Nanobody design against a tail fiber assembly protein

The target was a tail fiber assembly protein from Enterobacteriaceae.

Target sequence: MKIYYSPSNNAFYSDGISYPALPDDLIEISEARWQDALTKQAEGKVISPGPDGLPVLLDQVVDYTAENIATAQSEYDHATSVINALNEQIQDEDYDGTTEEAVKAELTAWSNYRKELRAYIKAGDGSQMLPSSQSSSGYQ

Starting nanobody, numbered sequentially along its chain: QVQLQESGGGLVQPGGSLRLSCAASGTTFSKHFTGWYRQAPGKERELVASIDTSGYTDYAESVEGRFTISRDNVKNTLYLQMNSLKPEDTAMYYCRDLITQSWGQGTQVTVSS

All structures and binding outcomes described here were predicted by computer, and none was measured.

Trial 1. The starting nanobody, serving as the reference, received the edits Phe33 to Tyr, Thr53 to Asp and Asp58 to Ser. Predicted binding was greatly reduced, and no reliable pose emerged. In CDR1, Phe33 had packed against target Gln73, Tyr76, Arg118 and Ile121. In CDR2, Thr53 had hydrogen-bonded to target Asp77, and Asp58 had formed a salt bridge with target Lys122. Placing an acid beside Asp77 while removing one from Lys122 probably worsened the charge match.

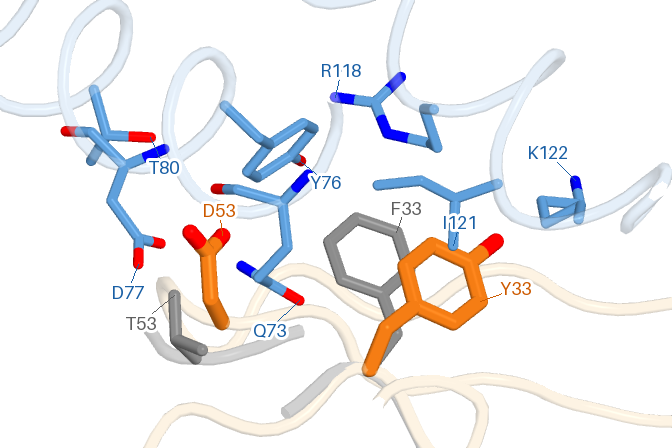
Binder edits Phe33 to Tyr and Thr53 to Asp overlaid on the reference pose, with old side chains gray, new ones orange, and target residues, including Tyr76 and Asp77, blue. Only one of the repeated predictions is pictured each time, with dashes for its possible hydrogen bonds; the discussion ignores those that don't recur across predictions.

Trial 2. Editing binder Phe33 to Leu, Thr53 to Ser and Ser54 to Gly was predicted to be severely damaging. The variant could not be placed with confidence. Ser54 had lacked a stable partner, and serine kept a hydroxyl at position 53, so loss of the aromatic ring was a plausible cause, although glycine may also have loosened CDR2.

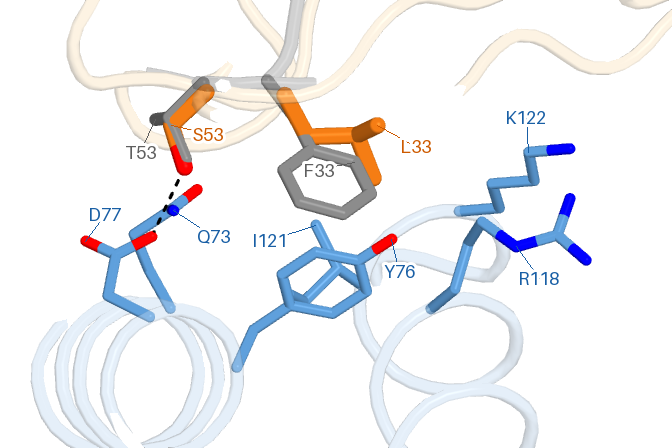
Binder edits Phe33 to Leu and Thr53 to Ser, with target Gln73, Tyr76, Asp77 and Ile121.

Trial 3. With binder edits Lys31 to Tyr, Thr53 to Asn and Gln101 to Gly, predicted binding was sharply reduced. There was no dependable pose to inspect. Lys31 in CDR1 had only grazed target Gln73, whereas Gln101 in CDR3 had hydrogen-bonded to the backbone of target Gly124, in a loop. Glycine offered no side chain for that bond.

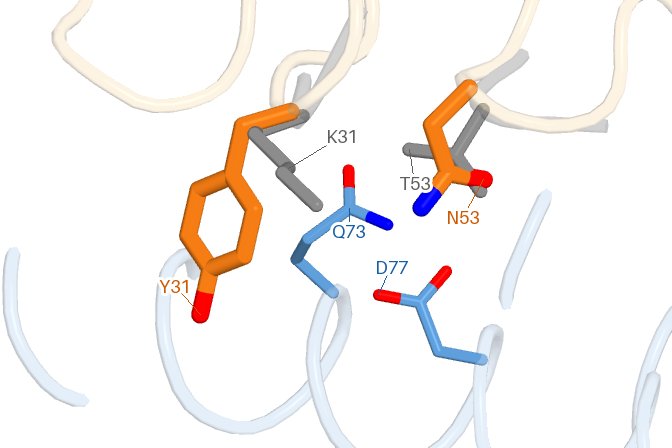
Binder edits Thr53 to Asn and Lys31 to Tyr overlaid on the reference pose, near target Gln73 and Asp77.

Trial 4. Binder edits Ser50 to Met, Ser54 to Asp and Leu98 to Met were predicted to be highly advantageous. In CDR2, Met50 packed against target Lys122, which serine had scarcely reached, while Asp54 gained a hydrogen bond to target Thr80 and a salt bridge to target Arg114. Met98 in CDR3 kept leucine's contacts with target Ile121 and Lys122. Covering the lysine's hydrocarbon stem and pairing with the arginine may both have helped. This design became the reference.

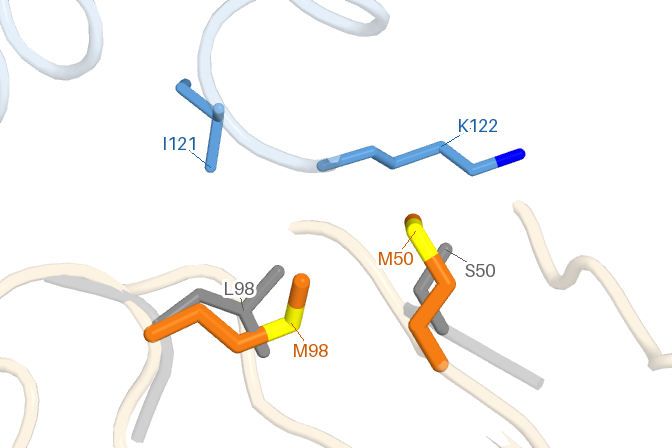
Binder edits Leu98 to Met and Ser50 to Met, beside target Ile121 and Lys122.

Trial 5. Changing binder His32 to Ser and Asp52 to Ile reduced predicted binding. Position 32 in CDR1 remained in marginal contact with target Gln73. Ile52 in CDR2 lay against target Tyr76 and Arg118 but could not keep aspartate's hydrogen bond to Tyr76. Binder Asp54 bonded to that tyrosine instead of target Thr80. The backbone bond from binder Phe33 to target Gln73 disappeared, as did binder Met50's packing against target Lys122, suggesting that the branched side chain disturbed its neighbors.

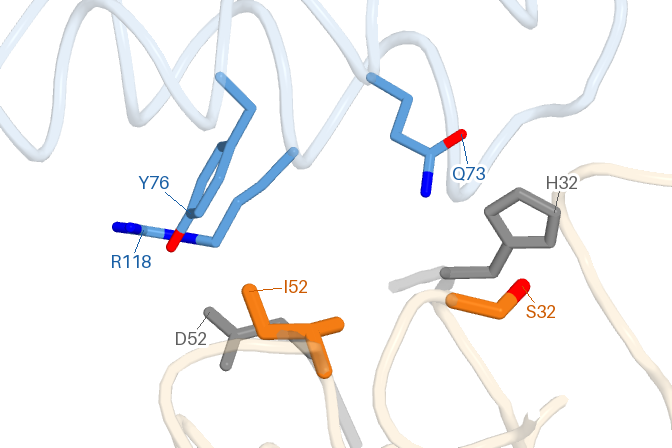
Binder edits Asp52 to Ile and His32 to Ser, with target Gln73, Tyr76 and Arg118.

Trial 6. The binder received Phe29 to Leu and Thr53 to Asn, and predicted binding was improved. Position 29 in CDR1 made no lasting target contact with either residue. Asn53 hydrogen-bonded to target Gln73 as well as Asp77, its amide apparently suited to bridging them. Binder Met50 gained packing against target Arg118, although binder Asp54 lost target Thr80 and binder Met98 lost target Lys122. Both edits entered the reference. The result suggested that Asn53 had not been the main problem in trial 3.

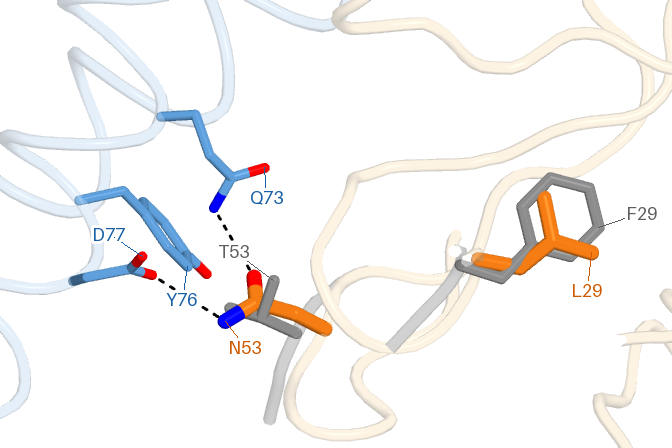
Binder edits Thr53 to Asn and Phe29 to Leu, with target Gln73, Tyr76 and Asp77.

Trial 7. Returning binder Asn53 to Thr while editing Met98 to Phe was predicted to be very damaging. Thr53 kept the bond to target Asp77 but not that to Gln73. Phe98 touched target Lys122 as well as Ile121, yet binder framework residue Leu47 lost its contact with that lysine. The rigid ring may have crowded a site that flexible methionine fitted.

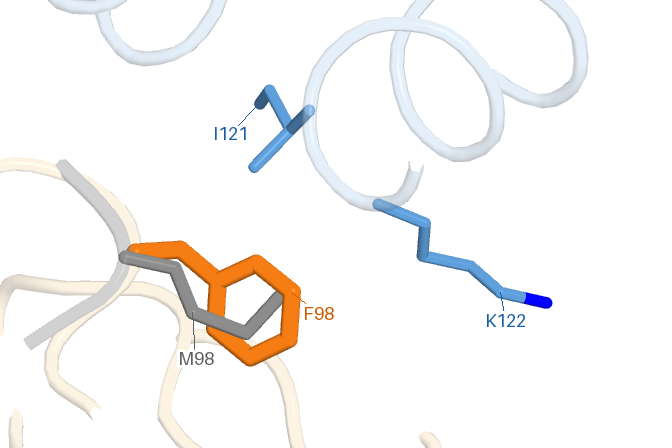
Binder edit Met98 to Phe, beside target Ile121 and Lys122.

Trial 8. After binder edits Phe33 to His and Asp52 to Tyr, predicted binding was much reduced. The smaller, more polar His33 retained target Tyr76 and Ile121 but lost Gln73 and Arg118. Tyr52 packed against target Tyr76, Arg118 and Ile121 and bonded to the Arg118 backbone. Elsewhere, binder Asn53 lost its bond to target Gln73, and binder Met50 and Ile99 lost packing. The added contacts apparently did not compensate for those displaced.

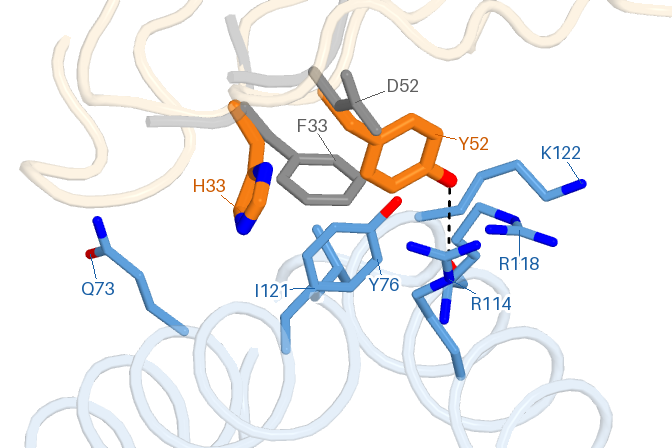
Binder edits Phe33 to His and Asp52 to Tyr, among target Gln73, Tyr76, Arg118 and Ile121.

Trial 9. Binder edits Phe33 to Ser, Asp54 to Phe and Gln101 to His greatly reduced predicted binding. No trustworthy pose resulted. The edits removed the ring at position 33, the charge paired with target Arg114 and the amide bonded to target Gly124, and any of these losses could have mattered.

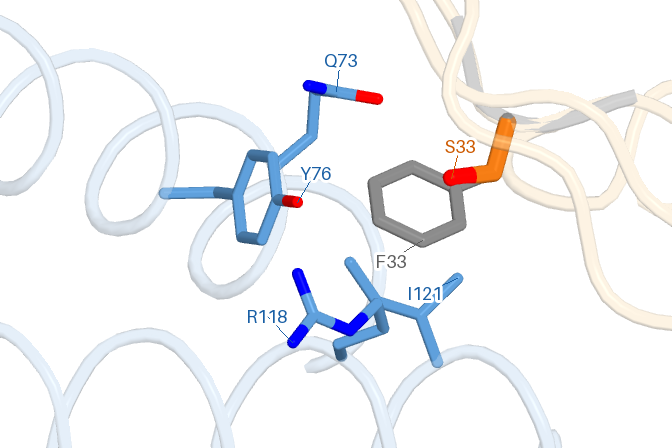
Binder edit Phe33 to Ser overlaid on the reference pose, with target Gln73, Tyr76, Arg118 and Ile121.

Trial 10. Three CDR2 edits, Met50 to Arg, Asp52 to Glu and Tyr56 to Thr, were together predicted to be severely damaging. The binder's placement was uncertain. Met50 had rested against target Arg118 and Lys122, where another positive charge would probably be repelled. Tyr56 had also packed against Arg118, offering a broad face that threonine lacked.

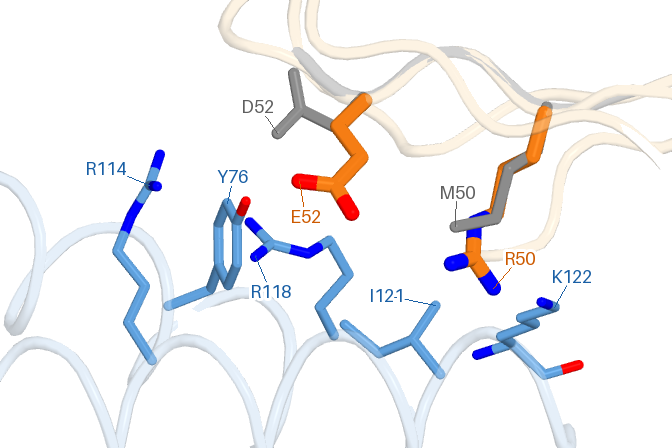
Binder edits Asp52 to Glu and Met50 to Arg overlaid on the reference pose, near target Tyr76, Arg118 and Lys122.

Trial 11. When binder Met50 to Ser was combined with Gln101 to Ser, predicted binding was strongly reduced. No convincing pose was found. Serine was probably too short to cover target Arg118 and Lys122 from position 50, or to reach target Gly124 from position 101. The starting design had adopted a pose with Ser50, which cast some suspicion on the loss of Gln101.

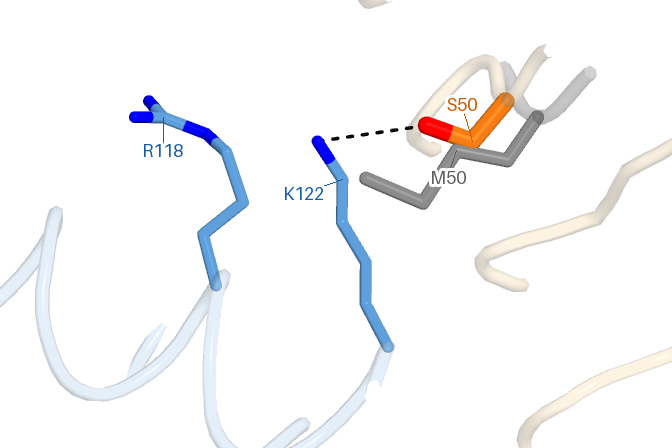
Binder edit Met50 to Ser, beside target Arg118 and Lys122.

Trial 12. Editing binder Lys31 to Leu, Asp52 to Tyr and Asp58 to Glu was predicted to be highly damaging. The new contacts could not be assigned reliably. Lys31 had contributed little contact, and glutamate preserved the charge facing target Lys122. Bulk at position 52, beside target Tyr76, was therefore a likely cause, consistent with trials 5 and 8.

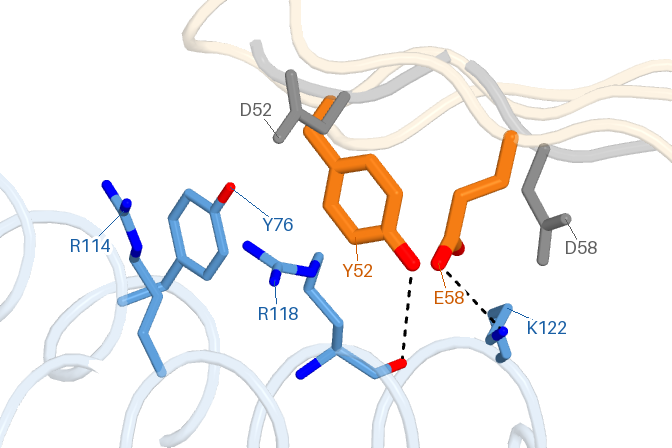
Binder edits Asp52 to Tyr and Asp58 to Glu, with target Tyr76, Arg118 and Lys122.

Trial 13. With binder edits Phe33 to Ile and Ile99 to Leu, predicted binding was sharply reduced, and the pose was unresolved. Ile99 in CDR3 had shared target Gln73 and Ile121 with Phe33. Both replacements were hydrophobic, suggesting that this patch also required a particular shape.

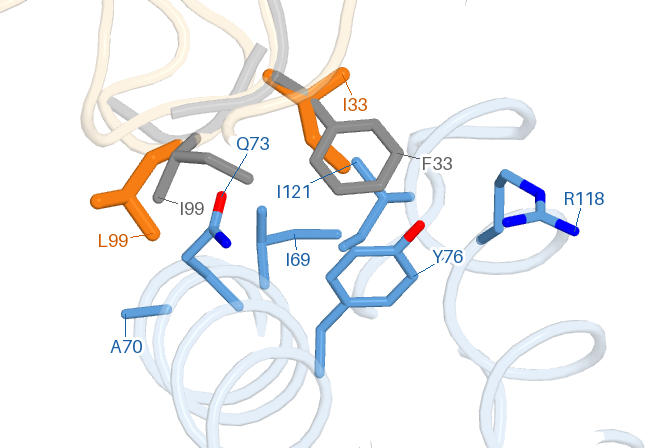
Binder edits Phe33 to Ile and Ile99 to Leu overlaid on the reference pose, with target Ile69, Gln73, Tyr76 and Ile121.

Trial 14. Binder edits Phe33 to Tyr, Asp54 to Glu and Tyr56 to Phe were predicted to be very damaging. Although each was chemically conservative, no credible pose remained. As in trial 1, an added hydroxyl may have fitted poorly near target Tyr76 and Ile121. The longer acid near target Arg114, or the hydroxyl removed from position 56, could also have contributed.

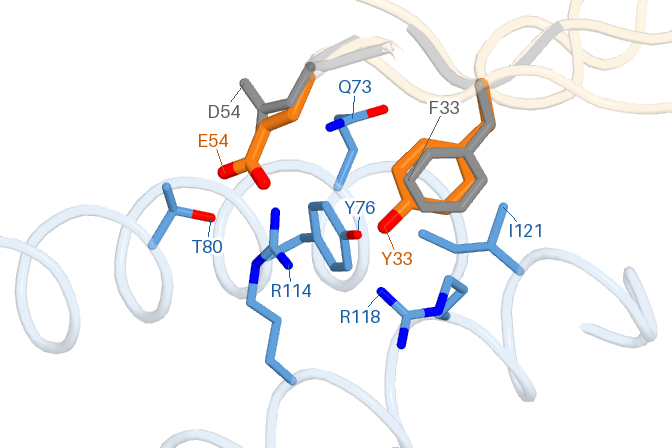
Binder edits Phe33 to Tyr and Asp54 to Glu overlaid on the reference pose, with target Tyr76, Thr80, Arg114 and Ile121.

Trial 15. Changing binder Asp52 to Gly and Asp58 to Glu improved predicted binding. Gly52 made no stable contact, but binder Asp54 took over the hydrogen bond and packing with target Tyr76. The longer Glu58 kept the salt bridge to target Lys122 and added packing against it. Binder Phe33 lost packing against target Gln73, and binder Met50 against target Arg118. Asp54 had also reached Tyr76 in trials 5 and 8, so that contact alone did not explain the gain; glycine may have allowed it without crowding. Both edits entered the reference.

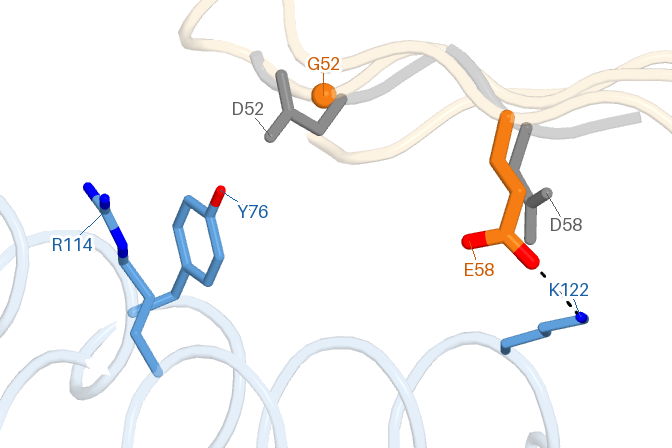
Binder edits Asp58 to Glu and Asp52 to Gly, with target Tyr76, Arg114 and Lys122.

The design from trial 15 was the best overall, with a confidently modelled interface and predicted binding greatly improved over the start. It carried Phe29 to Leu, Ser50 to Met, Asp52 to Gly, Thr53 to Asn, Ser54 to Asp, Asp58 to Glu and Leu98 to Met.

Final sequence: QVQLQESGGGLVQPGGSLRLSCAASGTTLSKHFTGWYRQAPGKERELVAMIGNDGYTEYAESVEGRFTISRDNVKNTLYLQMNSLKPEDTAMYYCRDMITQSWGQGTQVTVSS

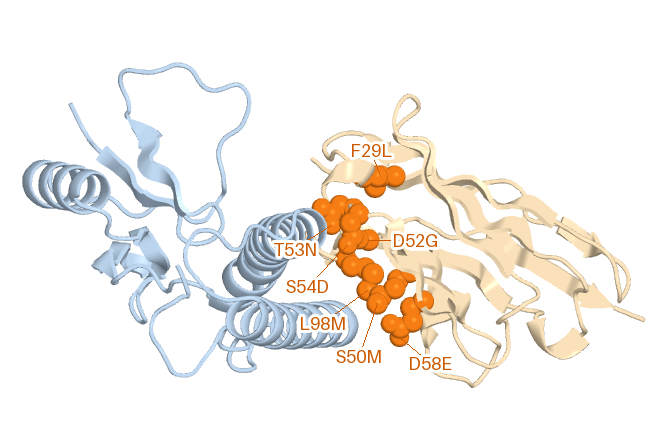
The whole final complex, with the target pale blue, the binder pale orange and side chains that differ from the start as orange spheres.

The predictions favored a binder that packed closely against the target's helices around Tyr76, Arg118, Ile121 and Lys122. Binder Phe33 supplied the central ring, Met98 and Ile99 covered target Ile121, and aromatic Tyr56 lay against target Arg118. Target Lys122 was best served by hydrophobic binder Leu47 and Met50 together with an acid at position 58. The favored polar links ran from binder Asn53 to target Gln73 and Asp77, from binder Gln101 to the target Gly124 backbone, and from binder Asp54 to target Tyr76 or, in earlier references, Arg114.

The predictions disfavored replacing binder Phe33 or Gln101, enlarging position 52 beyond aspartate, or introducing a positive charge at 50, an acid at 53 or a ring at 98. Because every trial combined edits, these preferences remained inferences about individual positions.